Designing a minibinder for primosomal replication protein N

Target, primosomal replication protein N: MNRLELVACIAERDALRYTPAGIPIVAVKLQHESEQSEAGMQRQVFLDISAIAAGTIAGRLNGAELGKPYRFSGFLARKNRNSKSLVLHIVDFD

Starting binder: GDGVDPKVAAAFLAELIKIDATGWNKLDAAANADDPKQALKDGTKIYADAKKDIEDHGKKTGSPDLKARVAITLDYLEWYFDWNFKDIEEALAQ

Folding the sequences together gives this model.
Amino acid sequence: MNRLELVACIAERDALRYTPAGIPIVAVKLQHESEQSEAGMQRQVFLDISAIAAGTIAGRLNGAELGKPYRFSGFLARKNRNSKSLVLHIVDFD
Amino acid sequence: GDGVDPKVAAAFLAELIKIDATGWNKLDAAANADDPKQALKDGTKIYADAKKDIEDHGKKTGSPDLKARVAITLDYLEWYFDWNFKDIEEALAQ
């Protein structure tokens, strides 16, 4: 199982682009802040993560409001085998 | 209209898509090679060759609409190269 849910705002959004097959692609930077309970203690959490959407979801992400919190769902991967960068592949958001 | 035969335009675009997909597939494979130094070396050459092939193909038309499609194709390829190889390059420069 590789599934992540994250409430985050879109801090930055790249231009809408298309693969050679014509699939729309949108990349964003997501920002998350929360307070979490861990081992009986409260912890302030701050997280920046790169994310990418393809297909119909990319079209929706291209029109989404910057700075507004959304609930993202998807899976984590590296950009490629040789990259240290993690990317959330967005499957849906609301 | 504009003086471009629809059959000529279709053939131009079919070849553009083929050149683009060939470069894209080679970049993807290079980014996922076992050795990051080899990945960057091969990816850099593949990108340069694919860019040149697309640009040379673009010189075969005077159509502003077809030239705009070439520009869109080049924009995505550059983004895809940067997305996959920029962090590899930065990591190796450390």
């Amino acid at each position: 199982m590789n599934r992540l849910e994250l409430v985050a705002c879109i801090a930055e959004r790249d231009a809408l682009r298309y693969t050679p097959a014509g699939i729309p692609i949108v990349a964003v930077k997501l920002q998350h802040e929360s307070e979490q309970s861990e081992a009986g203690m409260q912890r302030q959490v701050f997280l920046d993560i790169s994310a990418i959407a393809a297909g119909t979801i990319a079209g929706r992400l291209n029109g989404a409001e910057l700075g507004k919190p959304y609930r993202f769902s998807g899976f984590l991967a590296r950009k490629n085998r040789n990259s240290k960068s993690l990317v959330l592949h967005i499957v849906d958001f609301d | 209209g504009d003086g471009v035969d629809p059959k000529v335009a279709a053939a131009f675009l079919a070849e553009l898509i083929k050149i683009d997909a060939t470069g894209w597939n080679k970049l993807d494979a290079a980014a996922n090679a076992d050795d990051p130094k080899q990945a960057l070396k091969d990816g850099t050459k593949i990108y340069a060759d694919a860019k040149k092939d697309i640009e040379d193909h673009g010189k075969k038309t005077g159509s502003p609409d077809l030239k705009a499609r070439v520009a869109i194709t080049l924009d995505y390829l550059e983004w895809y190269f940067d997305w996959n190889f920029k962090d590899i390059e930065e990591a190796l420069a450390q």

All structures and binding effects described here come from computation, and none has been measured.

1. Problem: Could you tell me whether binder mutations A31T and I88T together improve predicted affinity over the parent, the best design so far? Solution: No, predicted affinity drops. In the parent, A31 in helix 1 touches target N80 and hydrogen-bonds through its backbone to N82, while I88 in helix 3 rests against N82. The double mutant has no reliably modelled binding position, and neither mutation can be blamed individually.

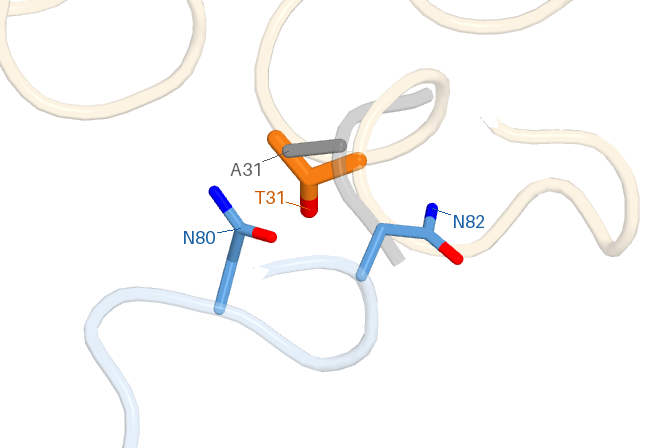
A31T beside target N80 and N82, with the old side chain gray, the new one orange and target residues blue. Only one of the repeated predictions is pictured each time, with dashes for its possible hydrogen bonds; the text follows the consensus of the predictions, so the two can differ.

2. Problem: Say what G23A does to the predicted interaction. Solution: It tightens it. Neither residue at this helix 1 position makes lasting target contact, but neighboring W24 gains target T19 and I25, and binder N32 gains N80, while Y76 loses T19. Alanine favors helices more than glycine does, so it may steady this segment. G23A joins the parent.

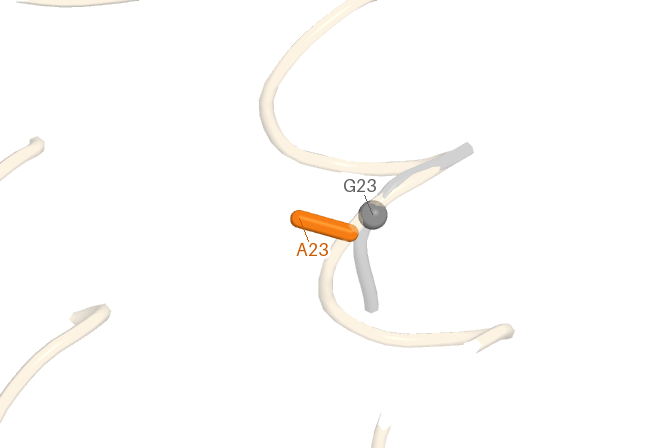
G23A, with no target residue near enough to draw.

3. Problem: Is the I88L variant expected to hold onto the target as well as the parent? Solution: No, it holds less well in the model. Leucine still meets target N82, but binder N32, W83 and A91 lose contact with target N80, A27 and K84, respectively. Isoleucine's shape may seat helix 3 better.

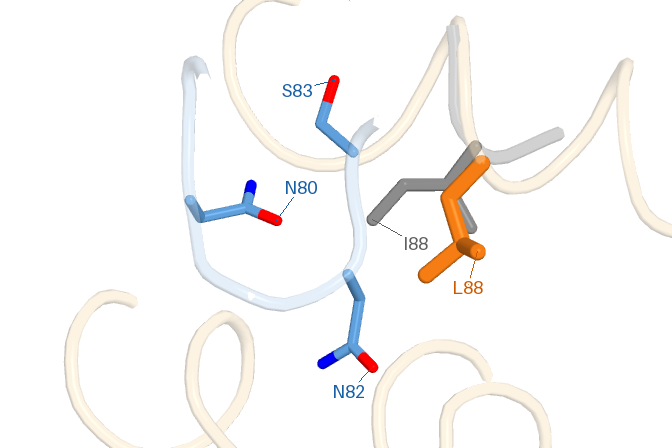
I88L with target N80, N82 and S83.

4. Problem: Would the D20E variant outcompete the parent for the target? Solution: No, it is predicted to lose. Both acids lie against target P20 from helix 1. Binder Y76 gains T19 and P20, but W24 loses I25 and N32 loses N80, suggesting that the longer side chain shifts the helix.

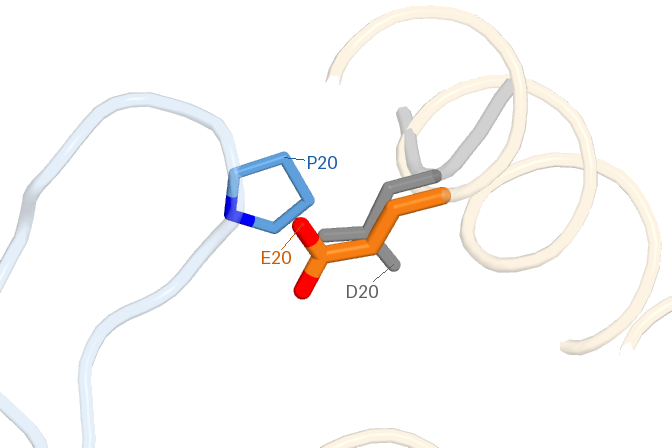
D20E next to target P20.

5. Problem: What is W24M likely to do to binding? Solution: It is predicted to diminish it. Tryptophan in helix 1 covers target T19, P20 and I25, whereas methionine reaches only P20. Binder Y76 picks up T19 and P20, and W83 adds a backbone hydrogen bond to K79, but these apparently cannot replace the broad ring.

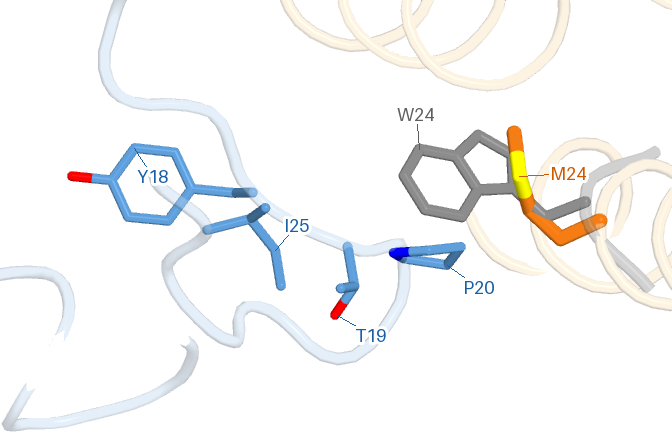
W24M with target Y18, T19, P20 and I25.

6. Problem: Do G58A and W83F together cost us any binding? Solution: Yes, the predicted loss is large. Position 58 in helix 2 has no stable target contact either way. W83 in helix 3 spans target A27, I52, K79 and V87, while phenylalanine keeps only K79, and other contacts rearrange. Lost hydrophobic packing is a plausible cause, though W83F is not tested alone.

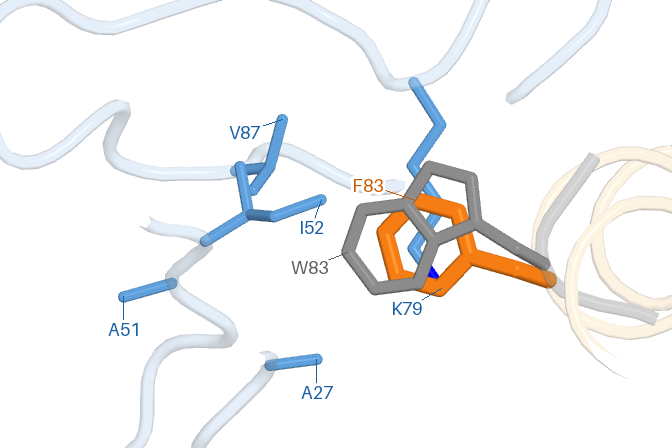
W83F with target A27, A51, I52, K79 and V87.

7. Problem: Could you tell me whether A91Q improves affinity? Solution: No, predicted affinity is about steady. Alanine in helix 3 touches target K84. Glutamine keeps that contact, adds S83 and hydrogen-bonds to the backbone of N82 and K84. Meanwhile binder W24 loses T19 and I25, and N32 loses N80, perhaps cancelling the gain. The parent keeps alanine.

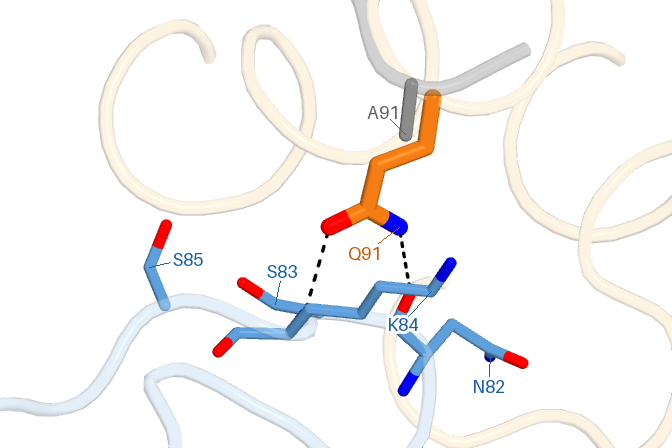
A91Q with target N82, S83, K84 and S85.

8. Problem: Say what A29V and A33E together do to the interaction. Solution: They tighten it in the prediction. Position 29 in helix 1 makes no consistent target contact before or after, and position 33 in the following loop keeps its backbone hydrogen bond to target N82. The contacts do not explain the gain, and neither mutation earns sole credit. Both enter the parent.

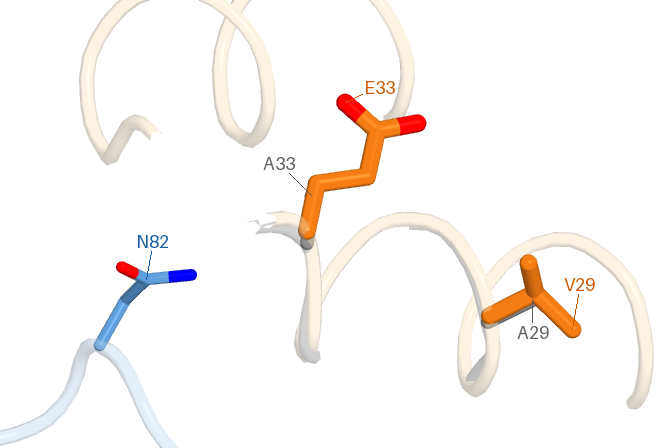
A33E and A29V, with target N82.

9. Problem: Does the N84R variant still hold onto the target as well as before? Solution: No, its predicted hold is far weaker. Binder position 84, in helix 3, keeps its backbone hydrogen bond to target N80, and arginine adds packing and a hydrogen bond with K79. However, helix 1 contacts shift: I17 reaches target P20, while A21 and W24 lose it. A larger residue here may disturb how the binder sits.

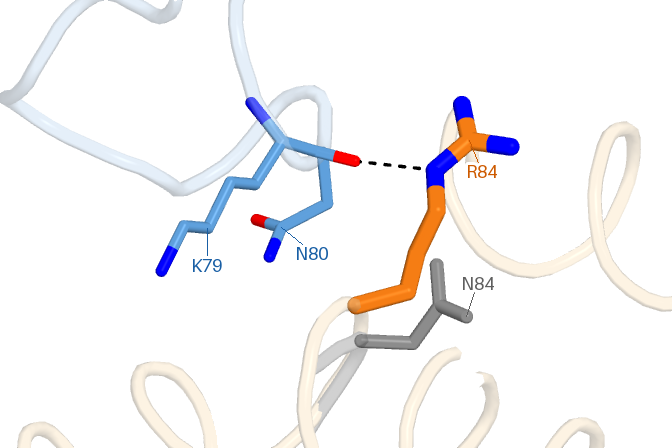
N84R with target K79 and N80.

10. Problem: Would a variant carrying E33K and N84L outcompete the parent? Solution: No, it is predicted to lose by a wide margin. The backbone hydrogen bonds from these positions to target N82 and N80 both survive, so the contacts give no explanation. Losing asparagine is suspect, given N84R, but the charge reversal at 33 may also matter.

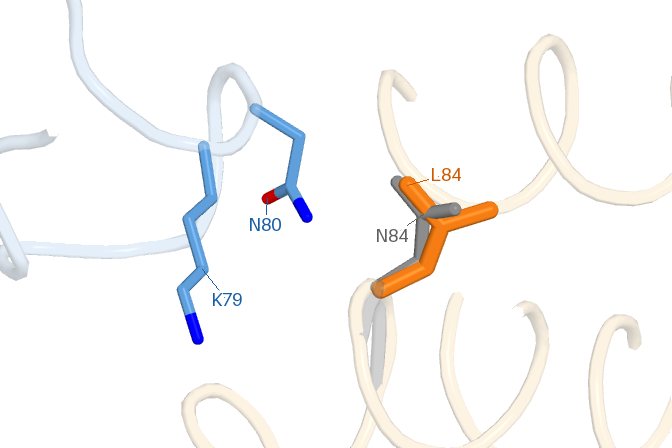
N84L with target K79 and N80.

11. Problem: What is Y76L likely to do to binding? Solution: The model expects it to diminish binding. Tyrosine in helix 3 lies against target R17 and Y18, while leucine touches only R17. Binder D75 also loses its salt bridge to R17, and W79 its hydrogen bond to D14. A purely nonpolar side chain seems a poor match here.

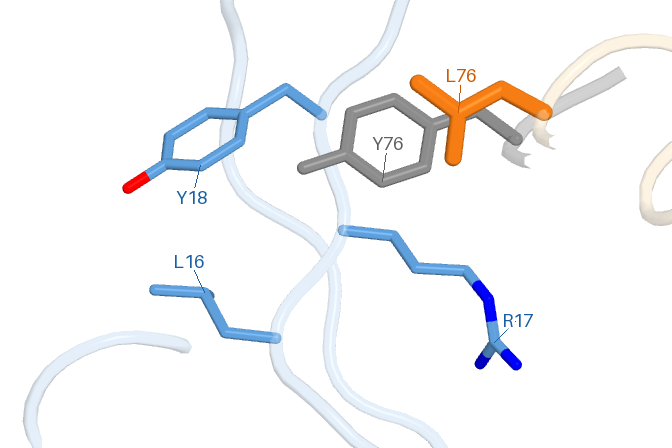
Y76L with target L16, R17 and Y18.

12. Problem: Does A31V cost us anything in binding? Solution: Yes, a great deal of predicted binding is lost. Alanine sits against target N80 with its backbone bonded to N82, but with valine the complex cannot be modelled confidently. Valine and the threonine tried earlier both branch close to the backbone, so this spot probably lacks room for them.

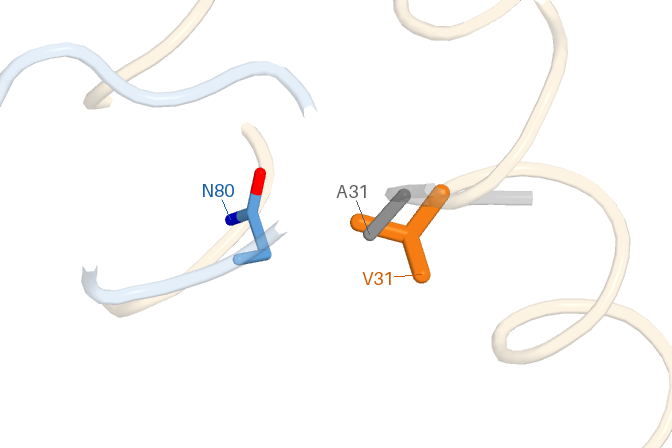
A31V beside target N80.

13. Problem: Could you tell me whether Y76E improves affinity? Solution: Yes, predicted affinity improves. Glutamate keeps tyrosine's contacts with target R17 and Y18 and adds a hydrogen bond to the Y18 backbone, while binder W79 gains I52. The new bond probably helps, and negative charge may suit the nearby arginine. Y76E is carried forward.

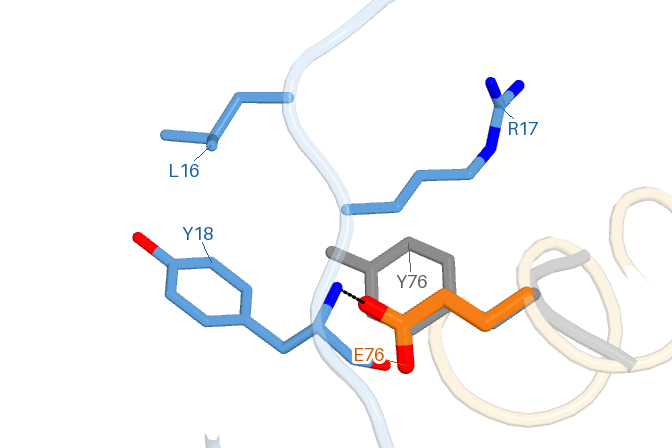
Y76E with target L16, R17 and Y18.

14. Problem: Say what E33T and E76V together do to the interaction. Solution: They are predicted to loosen it. T33 retains the backbone hydrogen bond to target N82. V76 touches only R17, giving up both the packing and the hydrogen bond with Y18. This echoes Y76L, although E33T may contribute.

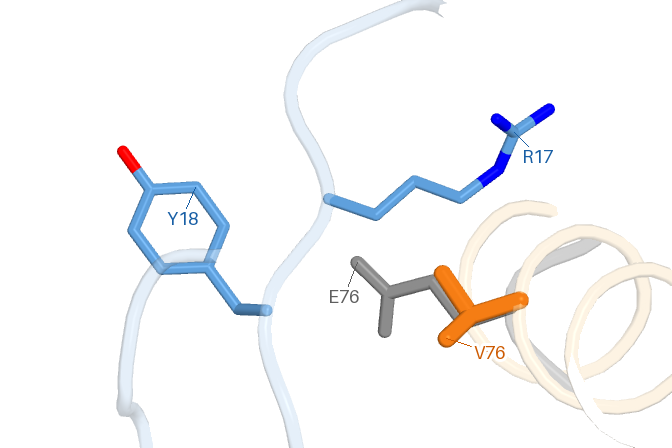
E76V with target R17 and Y18.

15. Problem: Does the D34L variant hold onto the target as well as the parent? Solution: Yes, about as well in the prediction. This loop residue forms a salt bridge with target R81 in the starting binder, but now only grazes R81 and N82, as does leucine. Such marginal contact may explain the tolerance. Aspartate stays.

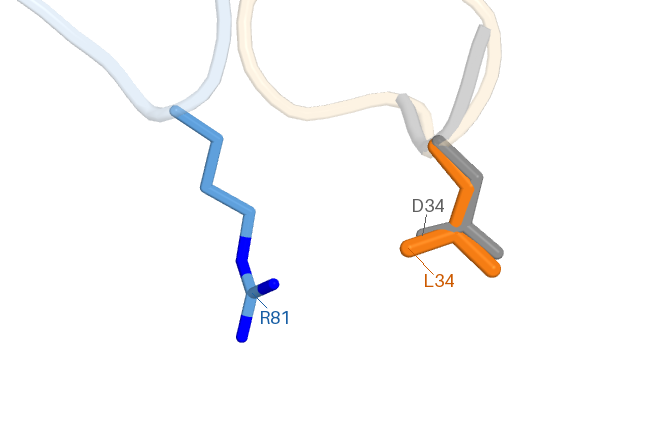
D34L near target R81.

16. Problem: Would the D75F variant outcompete the parent? Solution: No, it is expected to lose. Aspartate in helix 3 forms a salt bridge with target R17, whereas phenylalanine merely leans on it, and binder W83 loses A27. Charge pairing appears to serve better here than a ring.

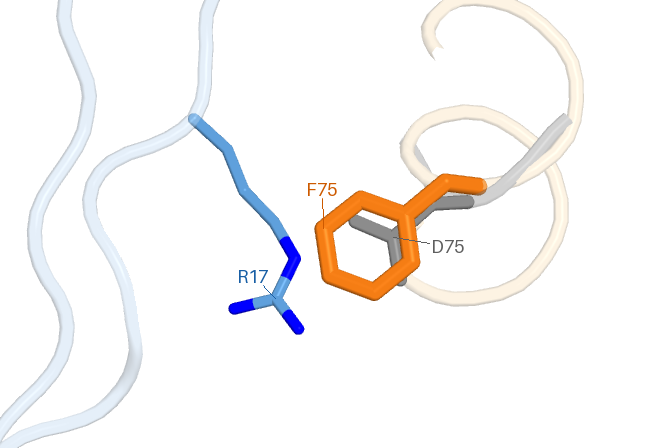
D75F beside target R17.

The best design overall carries G23A, A29V, A33E and Y76E. It has a confidently modelled interface and is predicted to bind far better than the starting binder.

Its sequence: GDGVDPKVAAAFLAELIKIDATAWNKLDVAANEDDPKQALKDGTKIYADAKKDIEDHGKKTGSPDLKARVAITLDELEWYFDWNFKDIEEALAQ

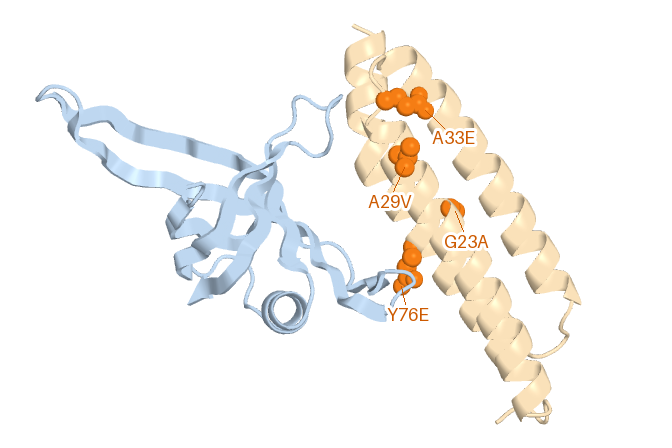
The whole final complex, with the target pale blue, the binder pale orange and side chains that differ from the start as orange spheres.

For this target, the predictions favor broad aromatic side chains on the strands: binder W24 over target T19 and the adjoining loop's P20, and W83 over A27, I52 and V87. Binder W79, never varied, adds packing on R17, I25 and I52. Near target R17 and Y18 they favor acids, with D75 making a salt bridge and E76 bonding to the backbone.

Along the target loop from K79 to S85, the models prefer a small A31, with N84 and I88 retained and backbone hydrogen bonds from binder positions 31, 33 and 84. They also favor aspartate over glutamate at 20, alanine over glycine at 23, and V29 with E33 as a pair, while 34 and 91 tolerate the mutations tried. They argue against branching at 31, larger residues at 84, smaller replacements for the tryptophans tested, and nonpolar side chains at 75 or 76.